# Designing a minibinder against NADH-quinone oxidoreductase subunit E

Target, bacterial NADH-quinone oxidoreductase subunit E: MLKNQTILPQASEMSTDPRLSKRLERMSENSAKLLHQFVSPAGIDEIDHWIAKYPPDEKQSAVLRALMVVQEENGYLTPETMDAVADYLDMPPIAVYEVSTFYNMYEHKPIGRHLINVCTNISCKLRGSSEVVNHLQKRLDVKLGETTSDGKYTLRSVECLGACVNAPMMQVDKDYHENLTPEKIDQVLEQYQ

Starting design, a 63-residue minibinder: MSEFDKLFEKFEAGEDVLDLLEQVLDRYEELEAEDGPVSAAESARAMRVVRRLAARYEAEKRQ

Predicted structure:
């Protein structure tokens, strides 16, 4: 196996030193067990499957998928779960945090059963998206970024949903709702459980 | 601060990186002998120190 090449990717001479290499490998293997506290065996198999797609010294390339597996099983990412990913992939924790904050698909706080994304880019704003946001905040008794007390909806804004000509619009989960009025918003909210 | 973090401070005082790495491993194995298997969390803390030592070692070699 090529275990020595993945323990210390920036310092390969240190990882091949005969006095140290087996001792480092064992400590690294124990460290990697941290992820098992947050991810099921099936999730670990998925992460390992993606690692295997890359050369042994490039397993960090699996970080995007590893973070998705953690989020799918835990609902969102925490510093503790991101640290576990970092240790599993032999990455600095700050590098994992940077990836997780750069991409919009990662959640860093609990979300509701349904995610509402209201388009608020400049084109949508000119067509009344602010009124949609205001109506939703009032109706749901939350502000942007918050989740309703019953756990049903998380309300967010996004800059583009790809259908600005049908503004004002929002997405609930994967469903698009266009040409919104206060009455239509109320009808949409009744469709979800 | 963990005992492993304190070892990294010795590197900034000029000690050799391979000697410091051995000290991390020695201390890790002492904990194992004293208390049984080292937890995943403590192993991760030790590995973070090792990665910092390795990064500094590689940076020094480029000079």
């Amino acid at each position: 196996m090529l275990k020595n090449q993945t323990i210390l990717p920036q310092a390969s001479e240190m990882s091949t030193d005969p006095r140290l290499s087996k001792r480092l490998e064992r400590m690294s293997e124990n460290s990697a067990k941290l992820l098992h506290q947050f991810v099921s065996p099936a999730g670990i198999d998925e992460i390992d499957h993606w690692i295997a797609k890359y050369p042994p010294d490039e397993k960090q390339s699996a970080v995007l998928r590893a973070l998705m597996v953690v989020q799918e099983e835990n609902g969102y990412l925490t510093p503790e779960t991101m640290d576990a990913v970092a240790d599993y992939l032999d990455m600095p924790p700050i590098a994992v945090y940077e990836v997780s904050t750069f991409y919009n698909m990662y959640e860093h706080k609990p979300i509701g059963r349904h995610l509402i994304n209201v388009c608020t880019n400049i084109s949508c704003k000119l067509r009344g998206s602010s009124e949609v946001v205001n109506h939703l905040q009032k109706r749901l008794d939350v502000k942007l970024g918050e989740t309703t007390s019953d756990g049903k909806y998380t309300l967010r804004s996004v800059e583009c949903l790809g259908a600005c000509v049908n503004a004002p619009m929002m997405q609930v989960d994967k469903d698009y709702h266009e040409n919104l009025t206060p009455e239509k918003i109320d009808q949409v909210l009744e469709q979800y459980q | 601060m963990s005992e492993f973090d304190k070892l990294f401070e010795k590197f900034e005082a000029g000690e050799d990186v391979l000697d410091l790495l051995e000290q991390v491993l020695d201390r890790y194995e002492e904990l194992e002998a004293e208390d049984g298997p080292v937890s995943a969390a403590e192993s991760a803390r030790a590995m973070r120190v090792v990665r910092r030592l390795a990064a500094r070692y590689e940076a020094e070699k480029r000079q």

Every structure described here, and every shift in binding, comes from computer models and not from the laboratory.

## 1. E58D/K61R

Both changes sit on the binder's helix 3. In the starting design, the reference here, E58 packs on the target's Q10 and A11, while K61 forms a salt bridge with the target's E13. The first change shortens an acidic side chain; the second swaps one positive charge for another.

The variant is predicted to boost binding, and both changes carry forward into the reference. D58 now rests on the target's P9 instead, and R61 has no lasting contact. Elsewhere, binder L18 gains contact with M14 of the target, and binder M47 with L24. These small rearrangements do not clearly explain the gain.

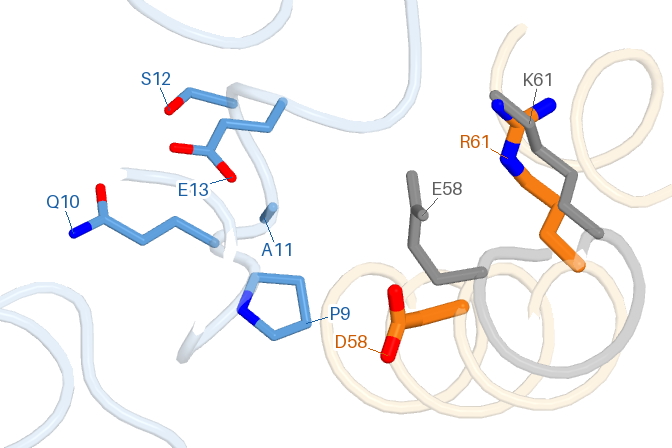
Close-up of E58D and K61R near the target's P9, Q10, A11, S12 and E13, with the old side chain in gray, the new one in orange and the target's residues in blue. Only one of the repeated predictions is pictured each time, with dashes for its possible hydrogen bonds; some don't hold up in repeat predictions, and the text doesn't count them.

## 2. S43T/R48Y/A54K

All three positions are on helix 3. In the reference, S43 packs on the target's N30 and S31, R48 pairs its charge with the target's D83, and the small A54 makes only slight contact with the target's A11 and M14.

Binding is predicted to improve again with this variant, so T43, Y48 and K54 join the reference. The binder shifts on the target. T43 packs on S31 and L34, K54 packs on M14, and Y48 gives up its salt bridge to lie against D90, M91 and P92 of the target. A likely reason is that an aromatic ring suits the surface around P92, but the three changes came together and cannot be credited separately.

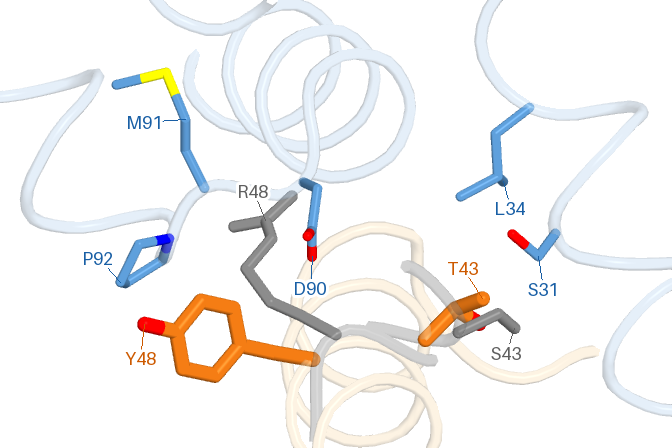
Close-up of S43T and R48Y, with the old binder laid onto the new pose, beside the target's S31, L34, D90, M91 and P92.

## 3. L21H/Y57I

L21, on helix 2, packs on the target's M14 and L24. Y57, on helix 3, also packs on M14. This variant puts a more polar ring at the first position and a smaller, aliphatic side chain at the second.

The prediction is a large drop in binding, and the reference stays as it was. The model no longer places the binder with confidence, so new contacts cannot be read. Both changes disturb the contacts around M14, which may be why the variant suffers, though nothing here separates one from the other.

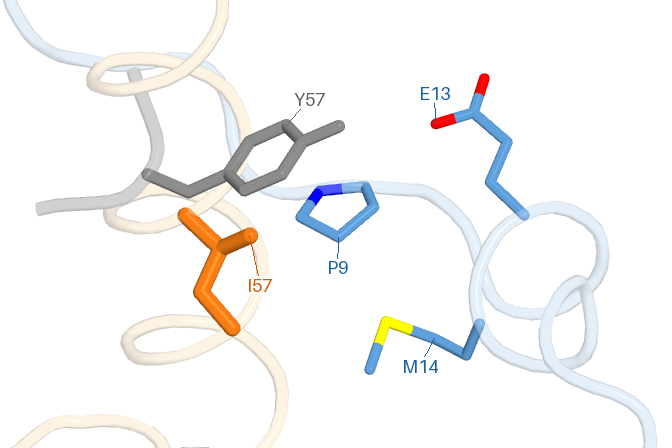
Close-up of Y57I near the target's P9, E13 and M14.

## 4. A40K/Y48Q/K54Y

Three helix 3 positions change at once. In the reference, A40 packs on the target's L34, Y48 on D90, M91 and P92, and K54 on M14.

Here too, the variant is predicted to diminish binding greatly, and it is set aside. No reliable placement emerges, so the fate of each side chain is unknown. One plausible factor is the loss of the aromatic ring at 48, since glutamine is polar and flat-ring contact with P92 is no longer possible; K40 and Y54 may be just as responsible.

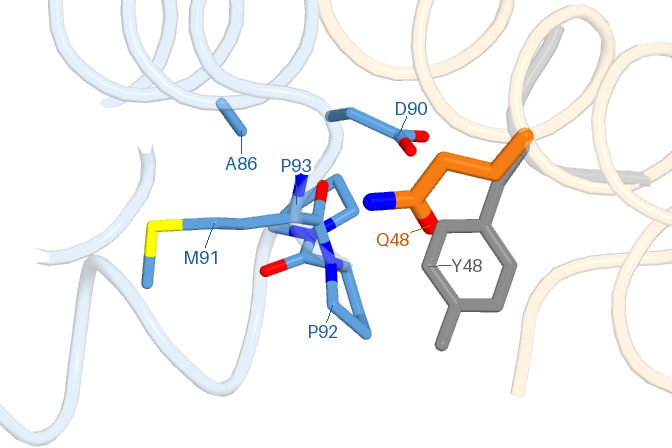
Close-up of Y48Q, with the variant laid onto the earlier design's pose, near the target's A86, D90, M91, P92 and P93.

## 5. L18M/A40V

L18, on helix 2, packs on the target's S15. A40, on helix 3, touches the target's L34. Both changes keep the side chain nonpolar, and the second makes it larger.

This variant is predicted to boost binding, and M18 and V40 enter the reference. M18 makes only light contact with the target's M14 and L20. V40 does far more, packing on L34, F38, E80, D83 and A84. Nearby, binder R45 now forms a salt bridge with the target's D83 and a hydrogen bond to Y97. The extra bulk of valine probably fills space that alanine left open, although L18M came with it.

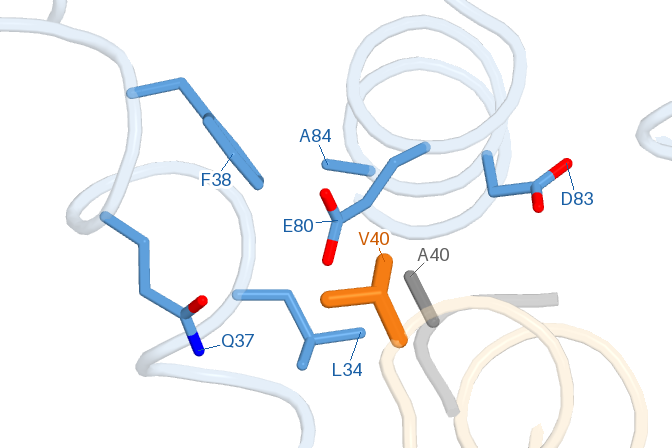
Close-up of A40V among the target's L34, Q37, F38, E80, D83 and A84.

## 6. E32D/R51M

E32, on helix 2, forms a salt bridge with the target's R26. R51, on helix 3, is busier: it pairs with the target's D87 and D90, and hydrogen-bonds to S31 and to the backbone of D87. The variant shortens the acid and replaces the arginine with an uncharged methionine.

Binding is predicted to fall sharply, so the reference is unchanged. The binder's placement becomes uncertain. Methionine cannot form salt bridges with two aspartates, which probably matters, but the contribution of E32D is unresolved.

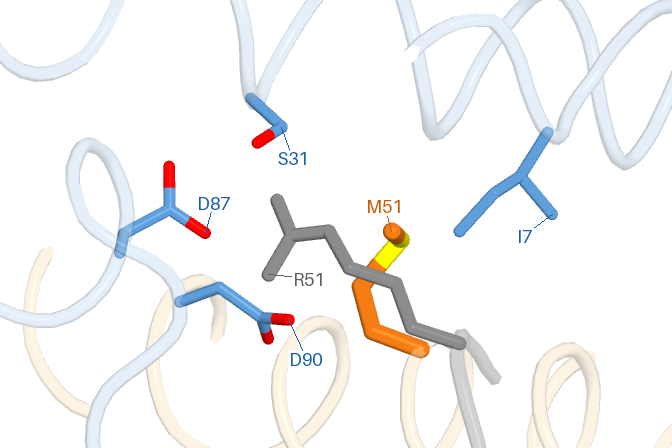
Close-up of R51M near the target's I7, S31, D87 and D90.

## 7. E29M/A44T/R45I

E29, on helix 2, forms a salt bridge with the target's R23 and packs on it. On helix 3, A44 packs on the target's D83, while R45 pairs with D83, packs on P93 and hydrogen-bonds to Y97.

The variant is predicted to diminish binding greatly, and none of its changes is kept. Yet some contacts grow: M29 packs on R23 and R26, and T44 reaches D83, D87 and P93 and hydrogen-bonds to the backbone of D83. I45, by contrast, keeps only a light touch on P93. Isoleucine carries no charge to answer D83, a likely part of the loss.

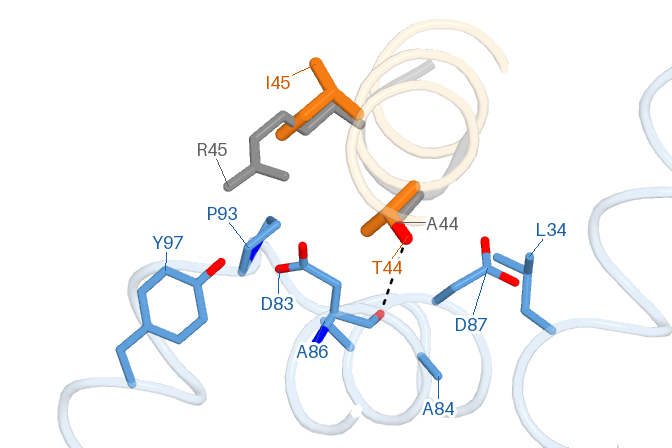
Close-up of A44T and R45I near the target's L34, D83, A84, A86, D87, P93 and Y97.

## 8. Y48F/L53F

Y48 packs on the target's D90, M91 and P92. L53, also on helix 3, makes slight contact with M14. The first change removes only a hydroxyl; the second exchanges a leucine for an aromatic ring.

Predicted binding is essentially unchanged, and the reference stays in place. F48 keeps all three of Y48's contacts, whereas F53 has no steady partner on the target. The tyrosine's hydroxyl therefore seems to add little, and the ring itself appears to be the useful part.

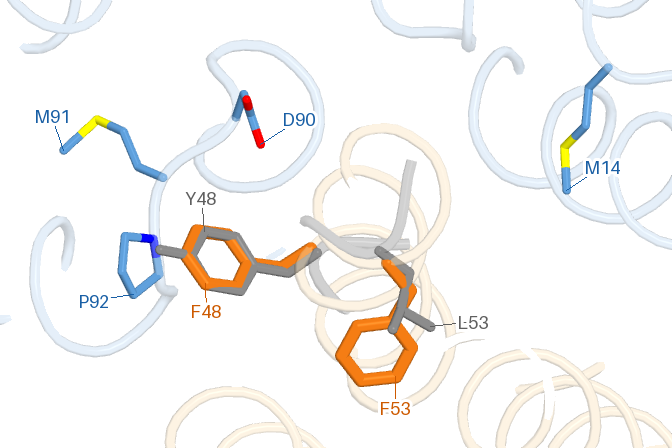
Close-up of Y48F and L53F near the target's M14, D90, M91 and P92.

## 9. E32L/A46L/Y48W

E32 forms its salt bridge with the target's R26, A46 on helix 3 lightly touches M27, and Y48 covers D90, M91 and P92. The variant removes a charge and enlarges two side chains.

A large loss of binding is predicted, leaving the reference as it was. L32 finds no steady contact, L46 packs on M27, and W48 keeps only P92. Leucine cannot pair with R26, which may contribute. The tryptophan result also hints that aromatic character alone is not enough at 48, but the three changes are not isolated.

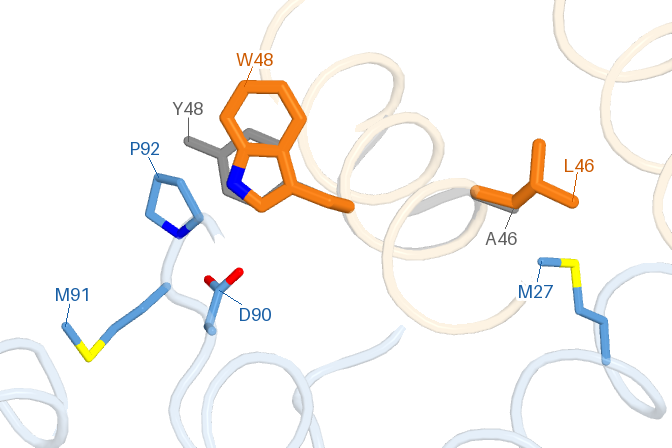
Close-up of Y48W and A46L near the target's M27, D90, M91 and P92.

## 10. Y28S/R45M

Y28, on helix 2, packs on the target's M27 and hydrogen-bonds to N30. R45 holds the target's D83, P93 and Y97. Serine is much smaller than tyrosine, and methionine is uncharged.

The model expects much weaker binding, and the reference stands. It finds no trustworthy placement for the variant. Losing the positive charge opposite D83 is a reasonable suspect, as is losing the bulk of Y28; the pair cannot be untangled.

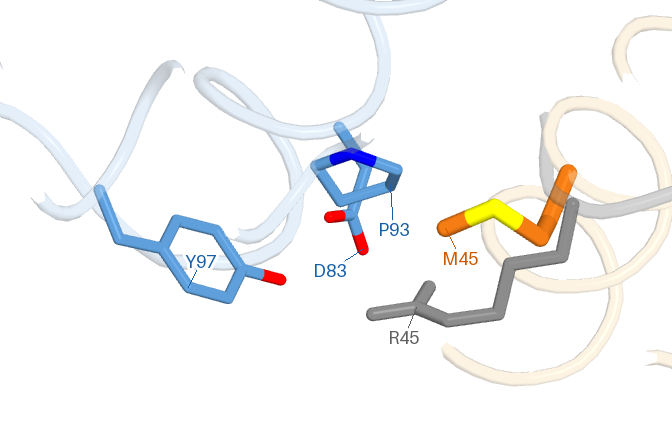
Close-up of R45M, with the variant laid onto the earlier design's pose, near the target's D83, P93 and Y97.

## 11. E22S/Y48K

E22, on helix 2, forms a salt bridge with the target's R23. Y48 packs on D90, M91 and P92. One change removes a negative charge, and the other puts a positive charge near the target's D90.

This variant is predicted to diminish binding by a wide margin and goes no further. S22 only grazes R23, and K48 has no steady contact, despite the nearby acid. Binder R45 also loses its contacts with D83, P93 and Y97. Lysine offers no ring to cover P92, which probably outweighs any benefit from its charge.

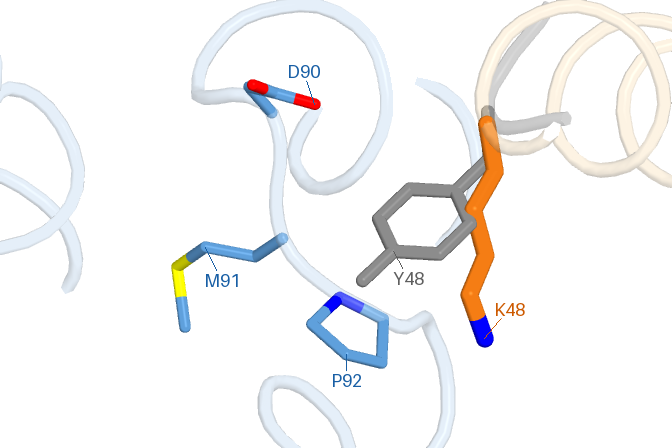
Close-up of Y48K near the target's D90, M91 and P92.

## 12. V40N/K54Y

V40 packs on the target's L34, F38, E80, D83 and A84, and K54 packs on M14. The variant places a polar side chain at 40 and an aromatic one at 54.

Binding is predicted to be far weaker, so V40 and K54 remain in the reference. The binder shifts, and N40 touches only N30. Y54 actually widens its contacts to P9, M14, D17 and L20, which does not rescue the variant. Polar asparagine is probably a poor match for the nonpolar L34 and F38.

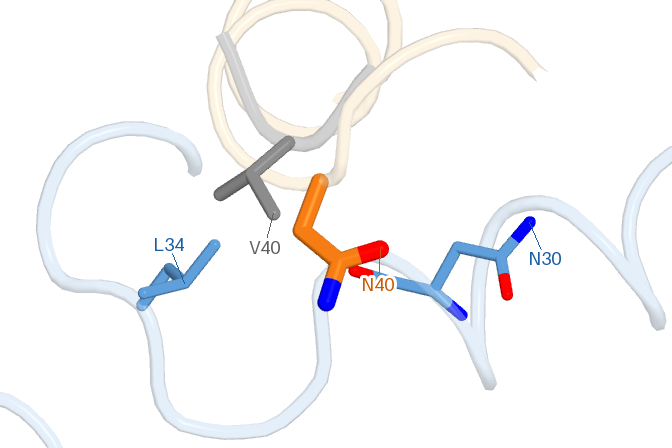
Close-up of V40N, with the old binder laid onto the new pose, near the target's N30 and L34.

## 13. A41E/K54D

A41, on helix 3, lies lightly against the target's D83, and K54 packs on M14. Both changes introduce negative charge.

The predicted effect is a severe loss, and the reference is retained. The binder moves: E41 packs on the target's H36, while D54 still packs on M14 and hydrogen-bonds to the backbone of S15. Binder V40 loses F38 and E80. Placing an acid at 41, close to D83, may push the binder away, though K54D could also contribute.

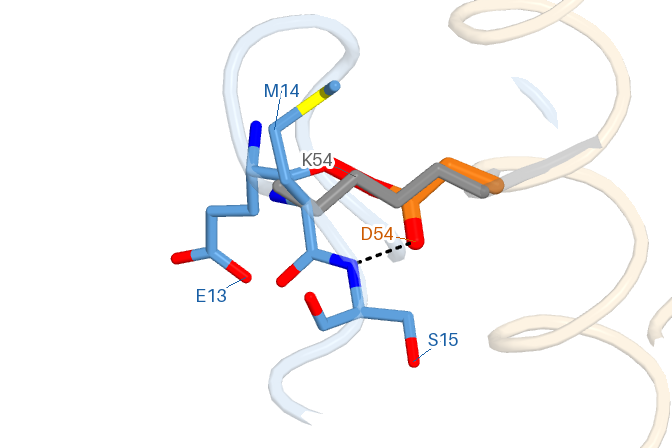
Close-up of K54D, with the old binder laid onto the new pose, near the target's E13, M14 and S15.

## 14. L21Y/D26N/Y48R

On helix 2, L21 packs on the target's M14 and L24, and D26 forms a salt bridge with R23. Y48 covers D90, M91 and P92.

Much weaker binding is predicted, and the reference does not change. Y21 keeps its old contacts and adds L20; N26 retains a hydrogen bond to R23 without the charge pairing; R48 packs only on P92. The reduced cover at 48 is a plausible contributor, but the contacts do not settle which change costs most.

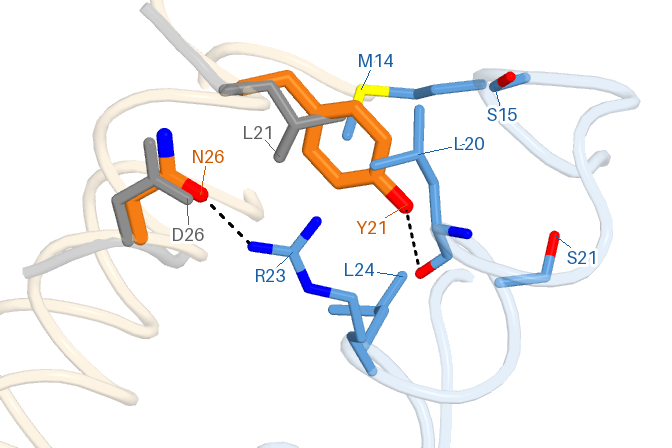
Close-up of L21Y and D26N near the target's M14, S15, L20, S21, R23 and L24.

## 15. E29T/T43H

E29 packs on and pairs with the target's R23, and T43 packs on S31 and L34. The variant trades the acid for a small polar residue and the threonine for a larger ring.

Predicted binding holds level, and the reference stays. T29 scarcely meets R23. H43 packs on M27, N30 and S31 and hydrogen-bonds to S31, while binder R51 loses its salt bridge with D90. The new contacts at 43 may offset the losses.

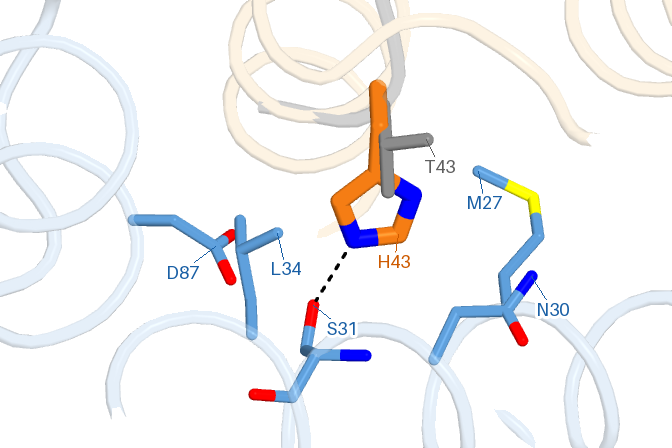
Close-up of T43H near the target's M27, N30, S31, L34 and D87.

## 16. V17A/L53F

V17, on helix 2, and L53, on helix 3, both touch the target's M14 only lightly. One side chain shrinks and the other becomes aromatic.

The model sees no real difference in binding, so the reference is kept. Neither A17 nor F53 has a steady contact with the target. Since the old residues contributed little there, little was available to lose.

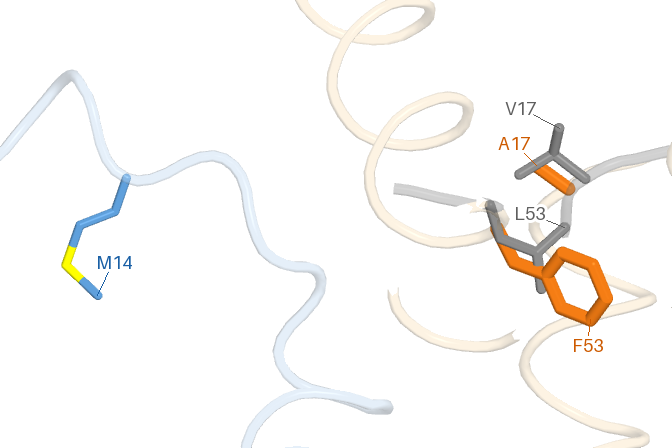
Close-up of V17A and L53F near the target's M14.

## The best design

The overall best is the reference set by L18M/A40V. It carries seven changes from the start: L18M, A40V, S43T, R48Y, A54K, E58D and K61R. Its binding is predicted to be far stronger than the starting design's.

Final design: MSEFDKLFEKFEAGEDVMDLLEQVLDRYEELEAEDGPVSVAETARAMYVVRRLKARYDAERRQ

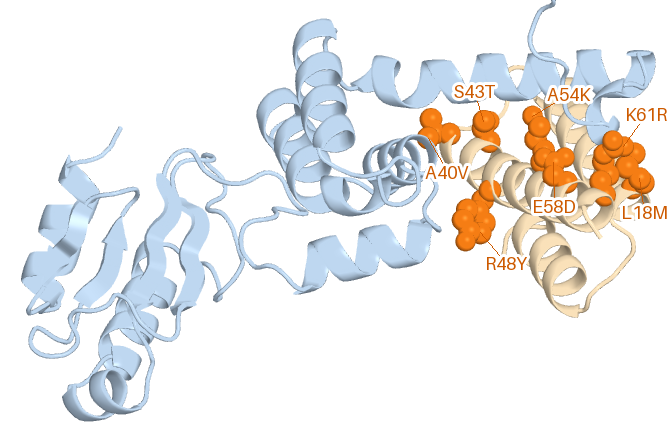
The whole final complex, with the target in pale blue, the binder in pale orange and the side chains that differ from the start as orange spheres.

## What this target wants from a binder

The predictions favor a helix 3 that combines nonpolar packing with well-placed positive charge. At 40, a compact nonpolar side chain such as valine suits the target's L34 and F38; the variants with lysine and asparagine there fare badly, though always alongside other changes. At 48, tyrosine or phenylalanine covers D90, M91 and P92. Glutamine, lysine, arginine and tryptophan all appear in much weaker variants, so a medium-sized aromatic is the safer choice, even beside an acid.

Arginines at 45 and 51 answer the target's D83, D87 and D90, and uncharged replacements are best avoided. At 54, lysine appears in the best design, while variants with tyrosine or aspartate do poorly even when they keep M14. Position 43 accepts threonine, and perhaps histidine.

On helix 2, L21 and Y28 supply packing against M14, L24 and M27, while the acids at 22, 26 and 32 face R23 and R26. Keeping them is prudent, though no variant tests any of them alone. E29 looks less strict: threonine is tolerated alongside T43H, while methionine appears in a poor variant. Positions 17 and 53 contact the target only lightly and seem to have room for change. The broader lesson is that an added contact does not guarantee stronger predicted binding if it comes with the loss of a well-matched charge or ring.